The binding site on this archaeal thioredoxin posed a problem in matching two kinds of chemistry. Built mostly from loops, it combined nonpolar tryptophan, proline and valine side chains with an aspartate, a histidine and exposed backbone. A binder had to cover the greasy surfaces while compensating the polar groups for the water they lost.

Target thioredoxin: MSLELIDFSATWCGPCRMQKPIIEELKTKYAKVNFRIVDIDESPDMARTYNIHAVPTLVVLKDGKEVSRFVGVSSKEKLETEIGKYL

Starting minibinder, 73 residues: DILRDGDRLFIETEEGEIIEVLATFNKKYRRWIFAIKQDPSALIVIPYDPGKKVDVADLKEYIEKIYNIEIKQ

Co-folded model of the target and the binder:
């Protein structure tokens, strides 16, 4: 059905800037996965809904349900391994 | 204990590890931000609640939840 990866981020977050190019690369490789970068200051309700207490936090959703999350800068390989479980 | 902008905290886990935390308050976004020396890959954030001060016990609770560890109280 659907697979989504949300990168919860913030403009003041140095580690988040390291995460962003990895997300952009994955977007070009995995067209069937919906990758989003969500700023916790611009979308505080989403940050609350997912109980975001650290940035970056990467949340993987399968058919709208959270199946995993990663706190902190996460490598391309680590994220590819996880999303591959649900493709 | 009430947190103040610029506080540097040393928090011990039940396993005896020391976590060094720099607490800052970002006035523009009205958020507490915690940099953990031992984990530079992430910054911890606590939601702002205008009527509530954030204290060391709150920080410990978030760290325990995020890292799935136990901290000495």
């Amino acid at each position: 059905m659907s697979l989504e990866l949300i990168d919860f981020s913030a403009t003041w977050c140095g580690p988040c800037r390291m995460q962003k190019p990895i997300i952009e690369e994955l977007k070009t490789k995995y067209a069937k996965v919906n990758f989003r970068i969500v700023d916790i200051d611009e979308s505080p309700d989403m940050a609350r809904t997912y109980n975001i207490h650290a940035v970056p936090t990467l949340v993987v959703l399968k058919d709208g349900k959270e199946v995993s999350r990663f706190v902190g800068v996460s490598s391309k390989e680590k994220l590819e391994t996880e999303i591959g479980k649900y493709l | 204990d009430i947190l103040r902008d610029g506080d540097r905290l040393f928090i011990e886990t039940e396993e005896g590890e020391i976590i060094e935390v720099l607490a800052t308050f970002n006035k523009k976004y009205r958020r507490w931000i915690f940099a953990i020396k031992q984990d530079p890959s992430a910054l911890i954030v606590i939601p702002y609640d205008p009527g509530k001060k954030v204290d060391v016990a709150d920080l410990k609770e978030y760290i325990e939840k995020i890292y799935n560890i136990e901290i000495k109280q």

Plausible as they may be, all structures and binding effects here were computed, not measured.

In the starting model, the binder's fourth strand and the loop before it formed backbone hydrogen bonds with the target, while several binder side chains gathered around target Trp12. Each round ranked a variant against the parent sequence, meaning the best design up to that point. All mutations were in the binder.

## Round 1: position 33

Isoleucine 33, which rested against target Trp12 from the third strand, was mutated to arginine. The change was predicted to destabilize the complex and was dropped. Arg33 still reached Trp12, but a flexible, charged side chain was probably a poorer partner for the indole ring than a compact hydrocarbon.

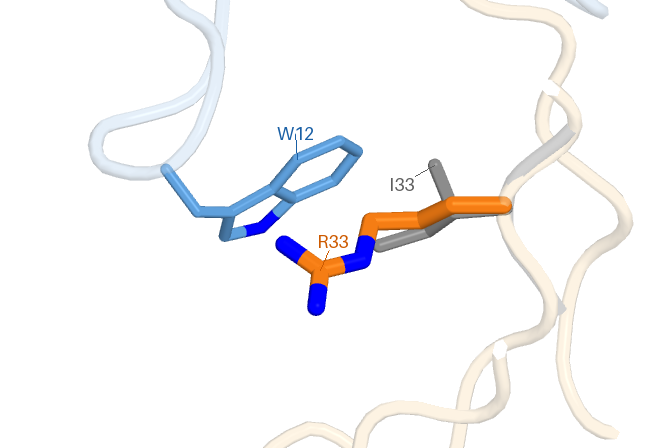
Isoleucine 33 to arginine beside target Trp12, with the old side chain in gray, the new one in orange and the target in blue. Each close-up shows one of several predicted models, with close polar atoms joined by dashes; the text counts only contacts that most of the models share.

## Round 2: position 29

Tyrosine 29 to phenylalanine altered a loop residue that hydrogen-bonded to target Thr11 and lay against Trp12 and Asp41. Predicted stability was about the same, so tyrosine stayed. Phe29 kept the ring contacts without the hydrogen bond, suggesting that the hydroxyl contributed little.

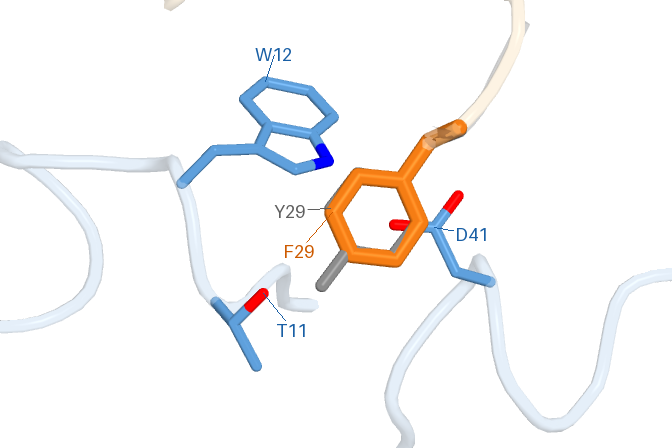
Tyrosine 29 to phenylalanine, with target Thr11, Trp12 and Asp41.

## Round 3: position 42

Alanine 42, a loop residue that only grazed target Pro15, Val55, Pro56, Val71 and Gly72, was changed to arginine. The prediction showed neither gain nor loss, and the parent sequence stood. Arg42 leaned on target Val71 and hydrogen-bonded to its backbone. The cost of ordering and partly desolvating a long, charged side chain may have cancelled the benefit.

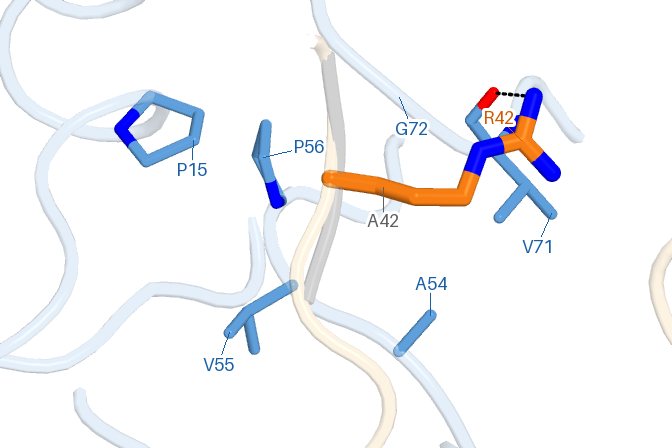
Alanine 42 to arginine among target Pro15, Val55, Pro56, Val71 and Gly72.

## Round 4: position 41

Serine 41 was mutated to alanine. This loop serine sat against target Gly72 and Val73 and shared a backbone hydrogen bond with the latter. The result was a predicted loss, and serine was retained. Ala41 made the same contacts, so these did not explain the difference; perhaps the hydroxyl helped the loop hold its shape.

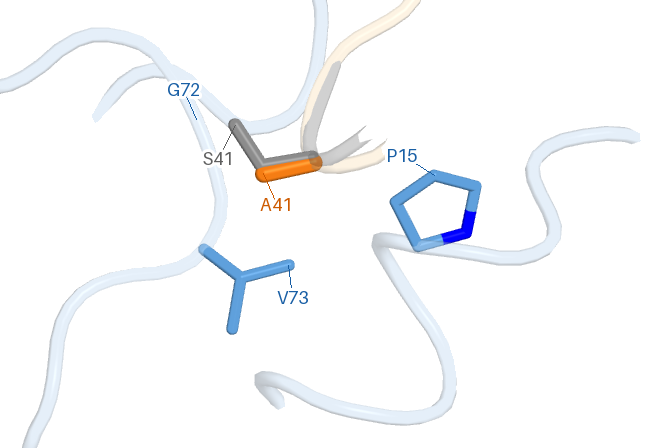
Serine 41 to alanine, with target Pro15, Gly72 and Val73.

## Round 5: positions 43 and 45

Leucine 43 to lysine and valine 45 to methionine came together on the fourth strand. Leu43 had covered target Trp12, Cys13 and Pro15, while Val45 touched target Trp12, Ile40 and His53. The pair was predicted to destabilize the complex and was set aside.

Both backbone hydrogen bonds, to target Val55 and His53, survived. Lys43 lost target Cys13, whereas Met45 gained target Ile52 and Val55. A charge on the nonpolar patch was a plausible cause, though neither mutation was tested alone.

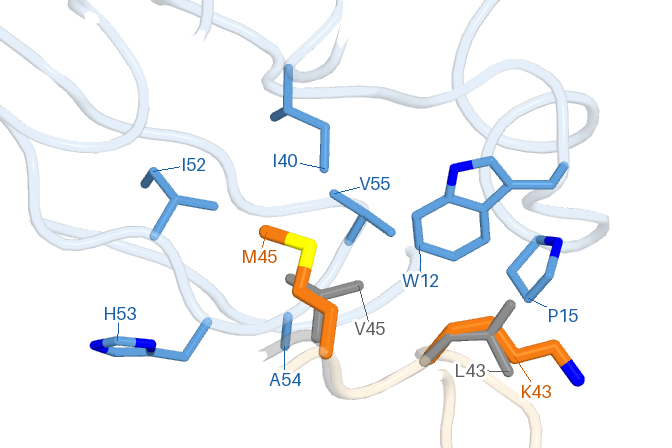
Leucine 43 to lysine and valine 45 to methionine, with target Trp12, Pro15, Ile40, Ile52, His53 and Val55.

## Round 6: position 62

Tyrosine 62, which met target His53 from the binder's helix, was changed to phenylalanine. This left predicted stability essentially unchanged and was not adopted. Phe62 lay against the same histidine, so the aromatic ring seemed sufficient for that contact.

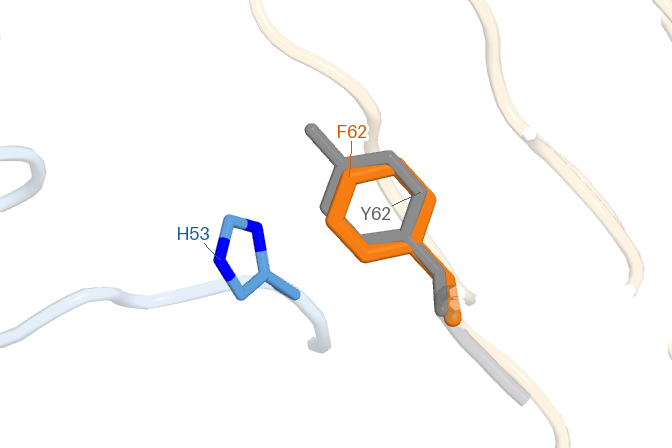
Tyrosine 62 to phenylalanine beside target His53.

## Round 7: position 29

Tyrosine 29 to tryptophan enlarged the ring that contacted target Thr11, Trp12 and Asp41. The predicted effect was neutral, and the parent sequence was kept. Trp29 touched only Asp41 of the three. Together with the phenylalanine result, this suggested that the position accepted different aromatic rings without depending on one exact set of contacts.

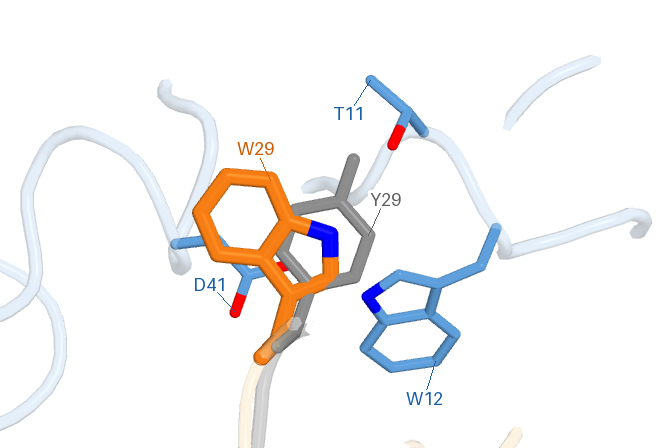
Tyrosine 29 to tryptophan, with target Thr11, Trp12 and Asp41.

## Round 8: position 43

Leucine 43, spanning target Trp12, Cys13 and Pro15, was mutated to threonine. A predicted loss followed, so leucine remained. Thr43 held the backbone hydrogen bond to target Val55 and still touched Trp12, but no longer reached Cys13 or Pro15. The shorter, more polar side chain probably left too much of this patch uncovered.

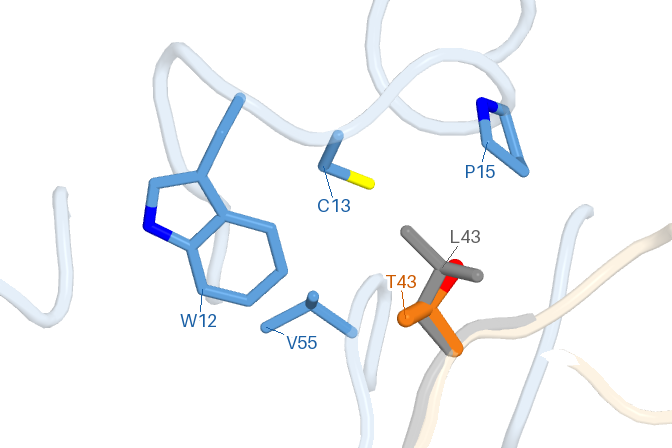
Leucine 43 to threonine, with target Trp12, Cys13, Pro15 and Val55.

## Round 9: position 44

Isoleucine 44 to valine trimmed a fourth-strand residue that only brushed target His53 and Ala54. Predicted stability hardly moved, and isoleucine stayed. Val44 made the same marginal contacts. Side chains alternate between the faces of a strand, so this one probably pointed away from the patch engaged by its neighbours.

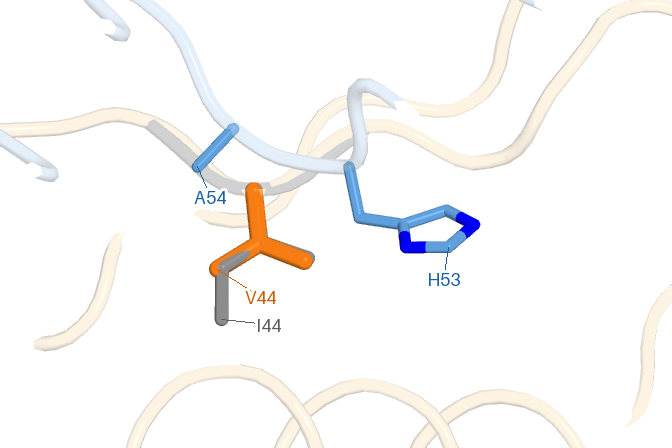
Isoleucine 44 to valine near target His53 and Ala54.

## Round 10: position 41

Serine 41, lying against target Gly72 and Val73, was changed to glutamate. The mutation was predicted to destabilize the complex and went no further. Glu41 preserved both the packing and the backbone hydrogen bond with Val73 but lost contact with Gly72. A long acidic side chain seemed ill suited to this uncharged stretch of the target.

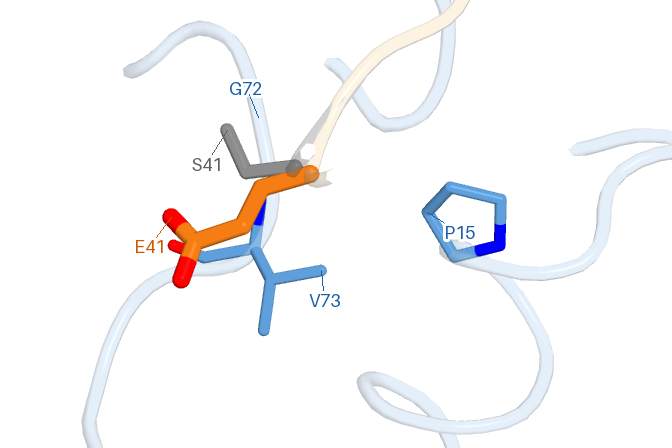
Serine 41 to glutamate, with target Pro15, Gly72 and Val73.

## Round 11: position 41

Serine 41 to isoleucine put a nonpolar residue where serine had met target Gly72 and Val73. The predicted loss was large, and the parent sequence stood. Ile41 retained both contacts and the backbone hydrogen bond, leaving no obvious cause among the interactions. A bulky side chain branching next to the backbone may have strained the loop.

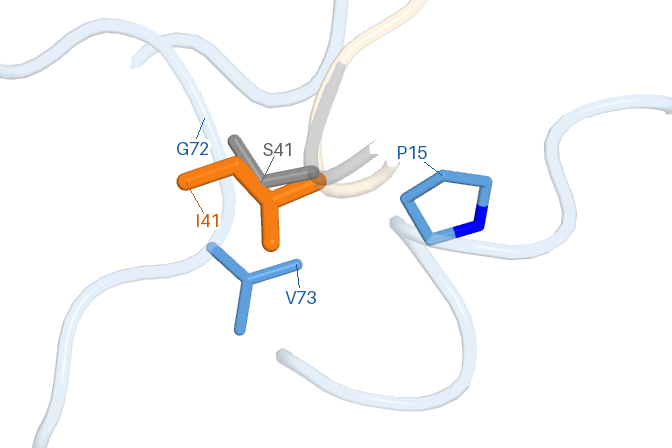
Serine 41 to isoleucine, with target Pro15, Gly72 and Val73.

## Round 12: position 31

Arginine 31, on the third strand and salt-bridged to target Asp41, was mutated to lysine. This was predicted to stabilize the complex, and the variant became the parent sequence. Lys31 kept the salt bridge, while binder Pro47 lost its contact with target His53. The contacts offered no clear reason for the gain, although lysine's smaller charged group may have fitted more easily beside the aspartate.

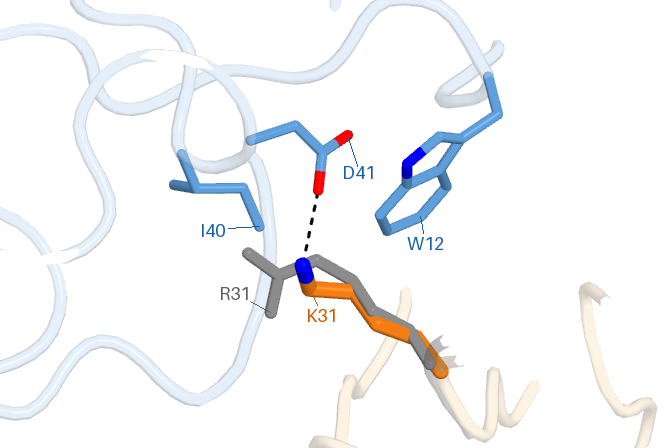
Arginine 31 to lysine, with target Trp12, Ile40 and Asp41.

## Round 13: position 42

Alanine 42 to leucine enlarged the residue that skimmed target Pro15, Val55, Pro56, Val71 and Gly72. It brought a predicted gain and was carried forward with Lys31. Leu42 settled against target Val71 and Gly72, while binder Ile66 ceased to touch target His53. Leucine probably buried surface that alanine could scarcely reach, without the charge that came with arginine.

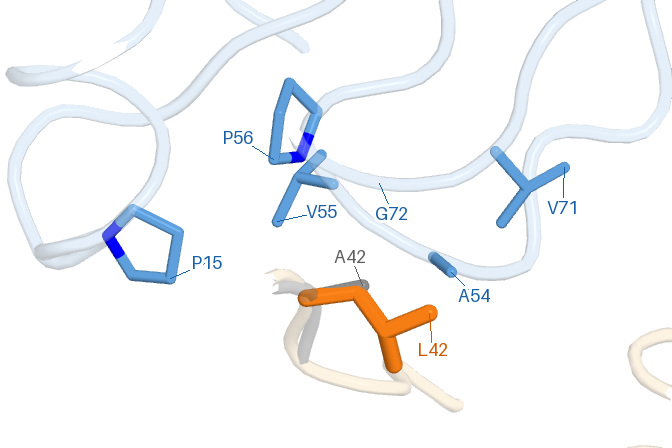
Alanine 42 to leucine among target Pro15, Val55, Pro56, Val71 and Gly72.

## Round 14: position 43

Leucine 43 was changed to aspartate at its site over target Trp12, Cys13 and Pro15. The complex was predicted to be destabilized, and the mutation was discarded. Asp43 kept only the Pro15 contact and the backbone hydrogen bond to target Val55. A short carboxylate covers little surface and is costly to desolvate, so the result, like those involving threonine and lysine, fitted a need for nonpolar packing here.

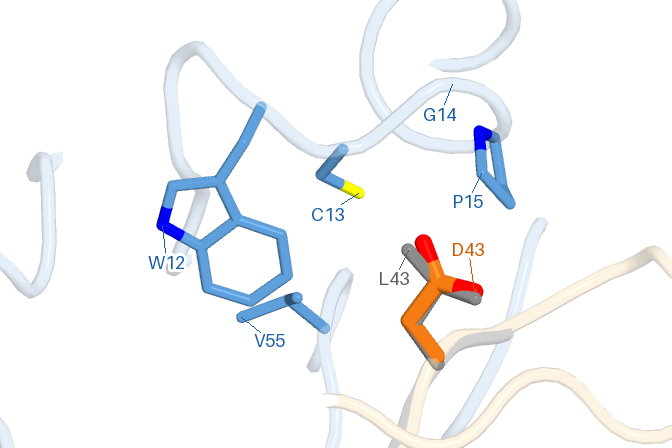
Leucine 43 to aspartate, with target Trp12, Cys13, Pro15 and Val55.

## Round 15: positions 43 and 44

Leucine 43 to phenylalanine was combined with isoleucine 44 to glutamate. Leu43 had rested on target Trp12, Cys13 and Pro15, and Ile44 had lightly touched target His53 and Ala54. Together they gave a large predicted loss, and neither was kept.

The variant could not be placed reliably on the target, so its contacts were unknown. The rigid ring might have crowded the patch, or the glutamate might have disturbed the binder's strand; the two effects could not be separated.

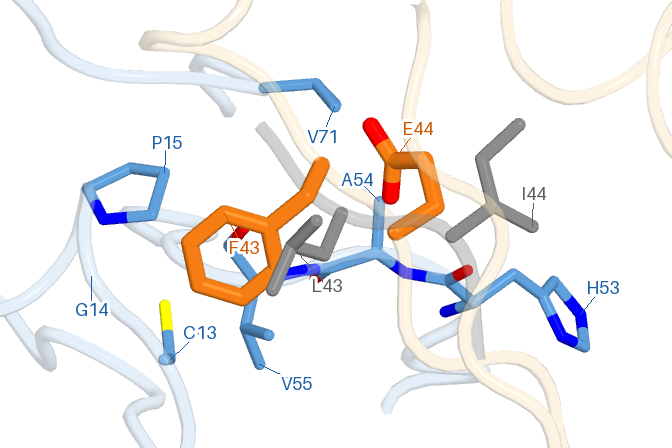
Leucine 43 to phenylalanine and isoleucine 44 to glutamate, overlaid on the parent sequence's pose, with target Cys13, Pro15, His53 and Ala54.

## Round 16: position 41

Serine 41 to isoleucine was tried again, now alongside Lys31 and Leu42, with the serine still contacting target Gly72 and Val73. It was rejected as a predicted loss, though a less severe one than in round 11. Ile41 again preserved those contacts and the backbone hydrogen bond. Losses in both backgrounds pointed to a local preference for serine, possibly through loop geometry.

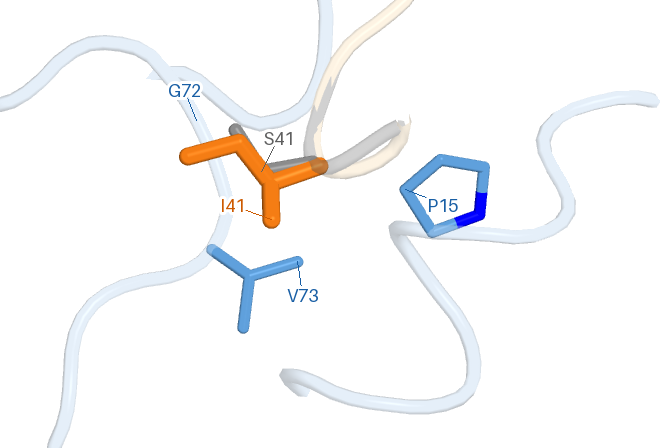
Serine 41 to isoleucine near target Pro15, Gly72 and Val73.

## Round 17: position 65

Lysine 65, a helix residue with no consistent target contact, was mutated to glutamate. The charge reversal was predicted to stabilize the complex and entered the parent sequence. Glu65 had no lasting target partner either, so direct contacts could not account for the gain. Longer-range electrostatics or an effect on the binder's own helix were possibilities.

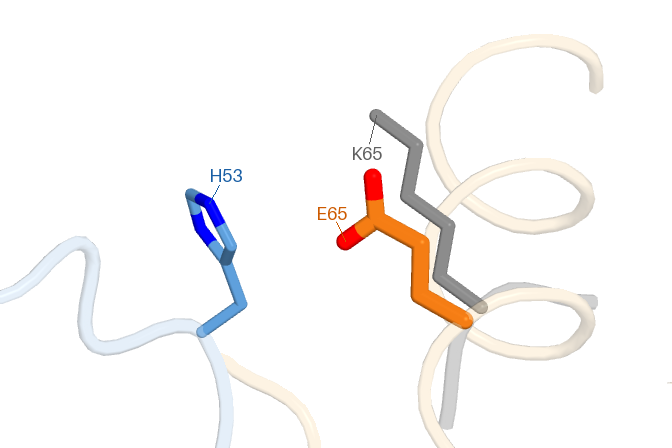
Lysine 65 to glutamate, with target His53.

## Round 18: positions 40 and 42

Proline 40 to glycine and leucine 42 to isoleucine changed the loop on both sides of binder Ser41. Pro40 had only grazed target Pro15, whereas Leu42 lay against target Val71 and Gly72. The combination was predicted to destabilize the complex greatly and was dropped.

Gly40 still grazed Pro15, but Ile42 merely brushed target Pro15, Ala54 and Val55. Binder Ser41 lost its backbone hydrogen bond to target Val73, and binder Val45 its packing against target His53, although binder Tyr29 regained a hydrogen bond to target Thr11. Glycine's flexibility, isoleucine's branching or both may have shifted the loop.

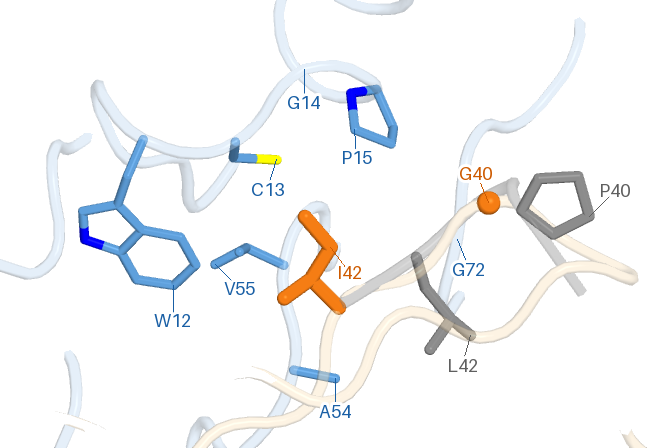
Proline 40 to glycine and leucine 42 to isoleucine, with target Pro15, Ala54, Val55 and Gly72.

## Round 19: positions 55 and 61

Aspartate 55 to tyrosine and glutamate 61 to lysine replaced acidic residues in the binder's helix, neither in steady contact with the target. The outcome was a predicted gain, and both were kept. Tyr55 and Lys61 also lacked persistent target contacts, leaving the gain unexplained and attributable only to the pair. Lys61 might have paired with binder Glu65, one helical turn away.

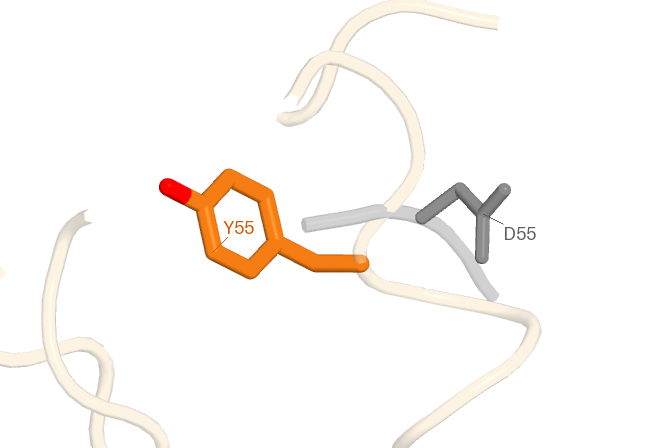
Aspartate 55 to tyrosine, with no target residue near enough to appear.

## The resulting design

The best design came from round 19 and carried arginine 31 to lysine, alanine 42 to leucine, aspartate 55 to tyrosine, glutamate 61 to lysine and lysine 65 to glutamate. It showed a large predicted gain over the start, and its interface was modelled with confidence.

Final minibinder: DILRDGDRLFIETEEGEIIEVLATFNKKYRKWIFAIKQDPSLLIVIPYDPGKKVYVADLKKYIEEIYNIEIKQ

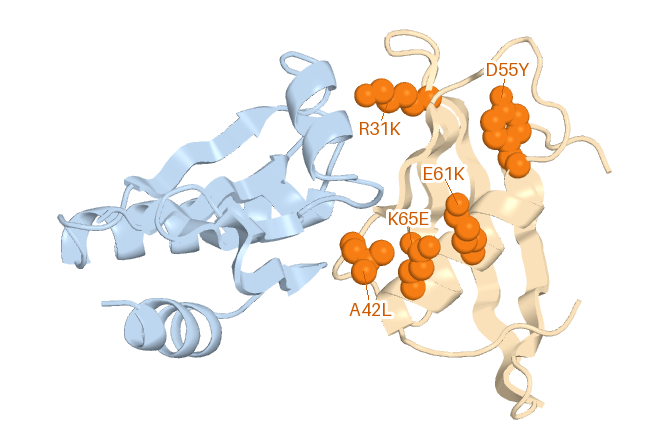
The final complex, with the target in pale blue, the binder in pale orange and side chains that differ from the start as orange spheres.

## What this target wanted from a binder

The predictions favored a loop and strand anchored by backbone hydrogen bonds from binder positions 41, 43 and 45 to target Val73, Val55 and His53, respectively. Along that segment they preferred a small, hydroxyl-bearing serine at 41, a nonpolar leucine at 42 against target Val71 and Gly72, and another leucine at 43 over target Trp12, Cys13 and Pro15. Binder Ile33 and Val45 added hydrocarbon around the same tryptophan, and lysine was preferred to arginine at 31 for the salt bridge to target Asp41.

Binder positions 29 and 62 tolerated other aromatic rings, and 44 tolerated valine. Changing charged helix residues outside the direct interface also gave predicted gains, for uncertain reasons.

The predictions argued against arginine at 33, short polar or charged residues at 43, and every replacement tried for Ser41, whether smaller, acidic or branched. They also strongly disfavored phenylalanine at 43 paired with glutamate at 44, and glycine at 40 paired with isoleucine at 42. Many predicted losses left the backbone hydrogen bonds intact, so the favored binder needed well-matched side chains as well as backbone pairing.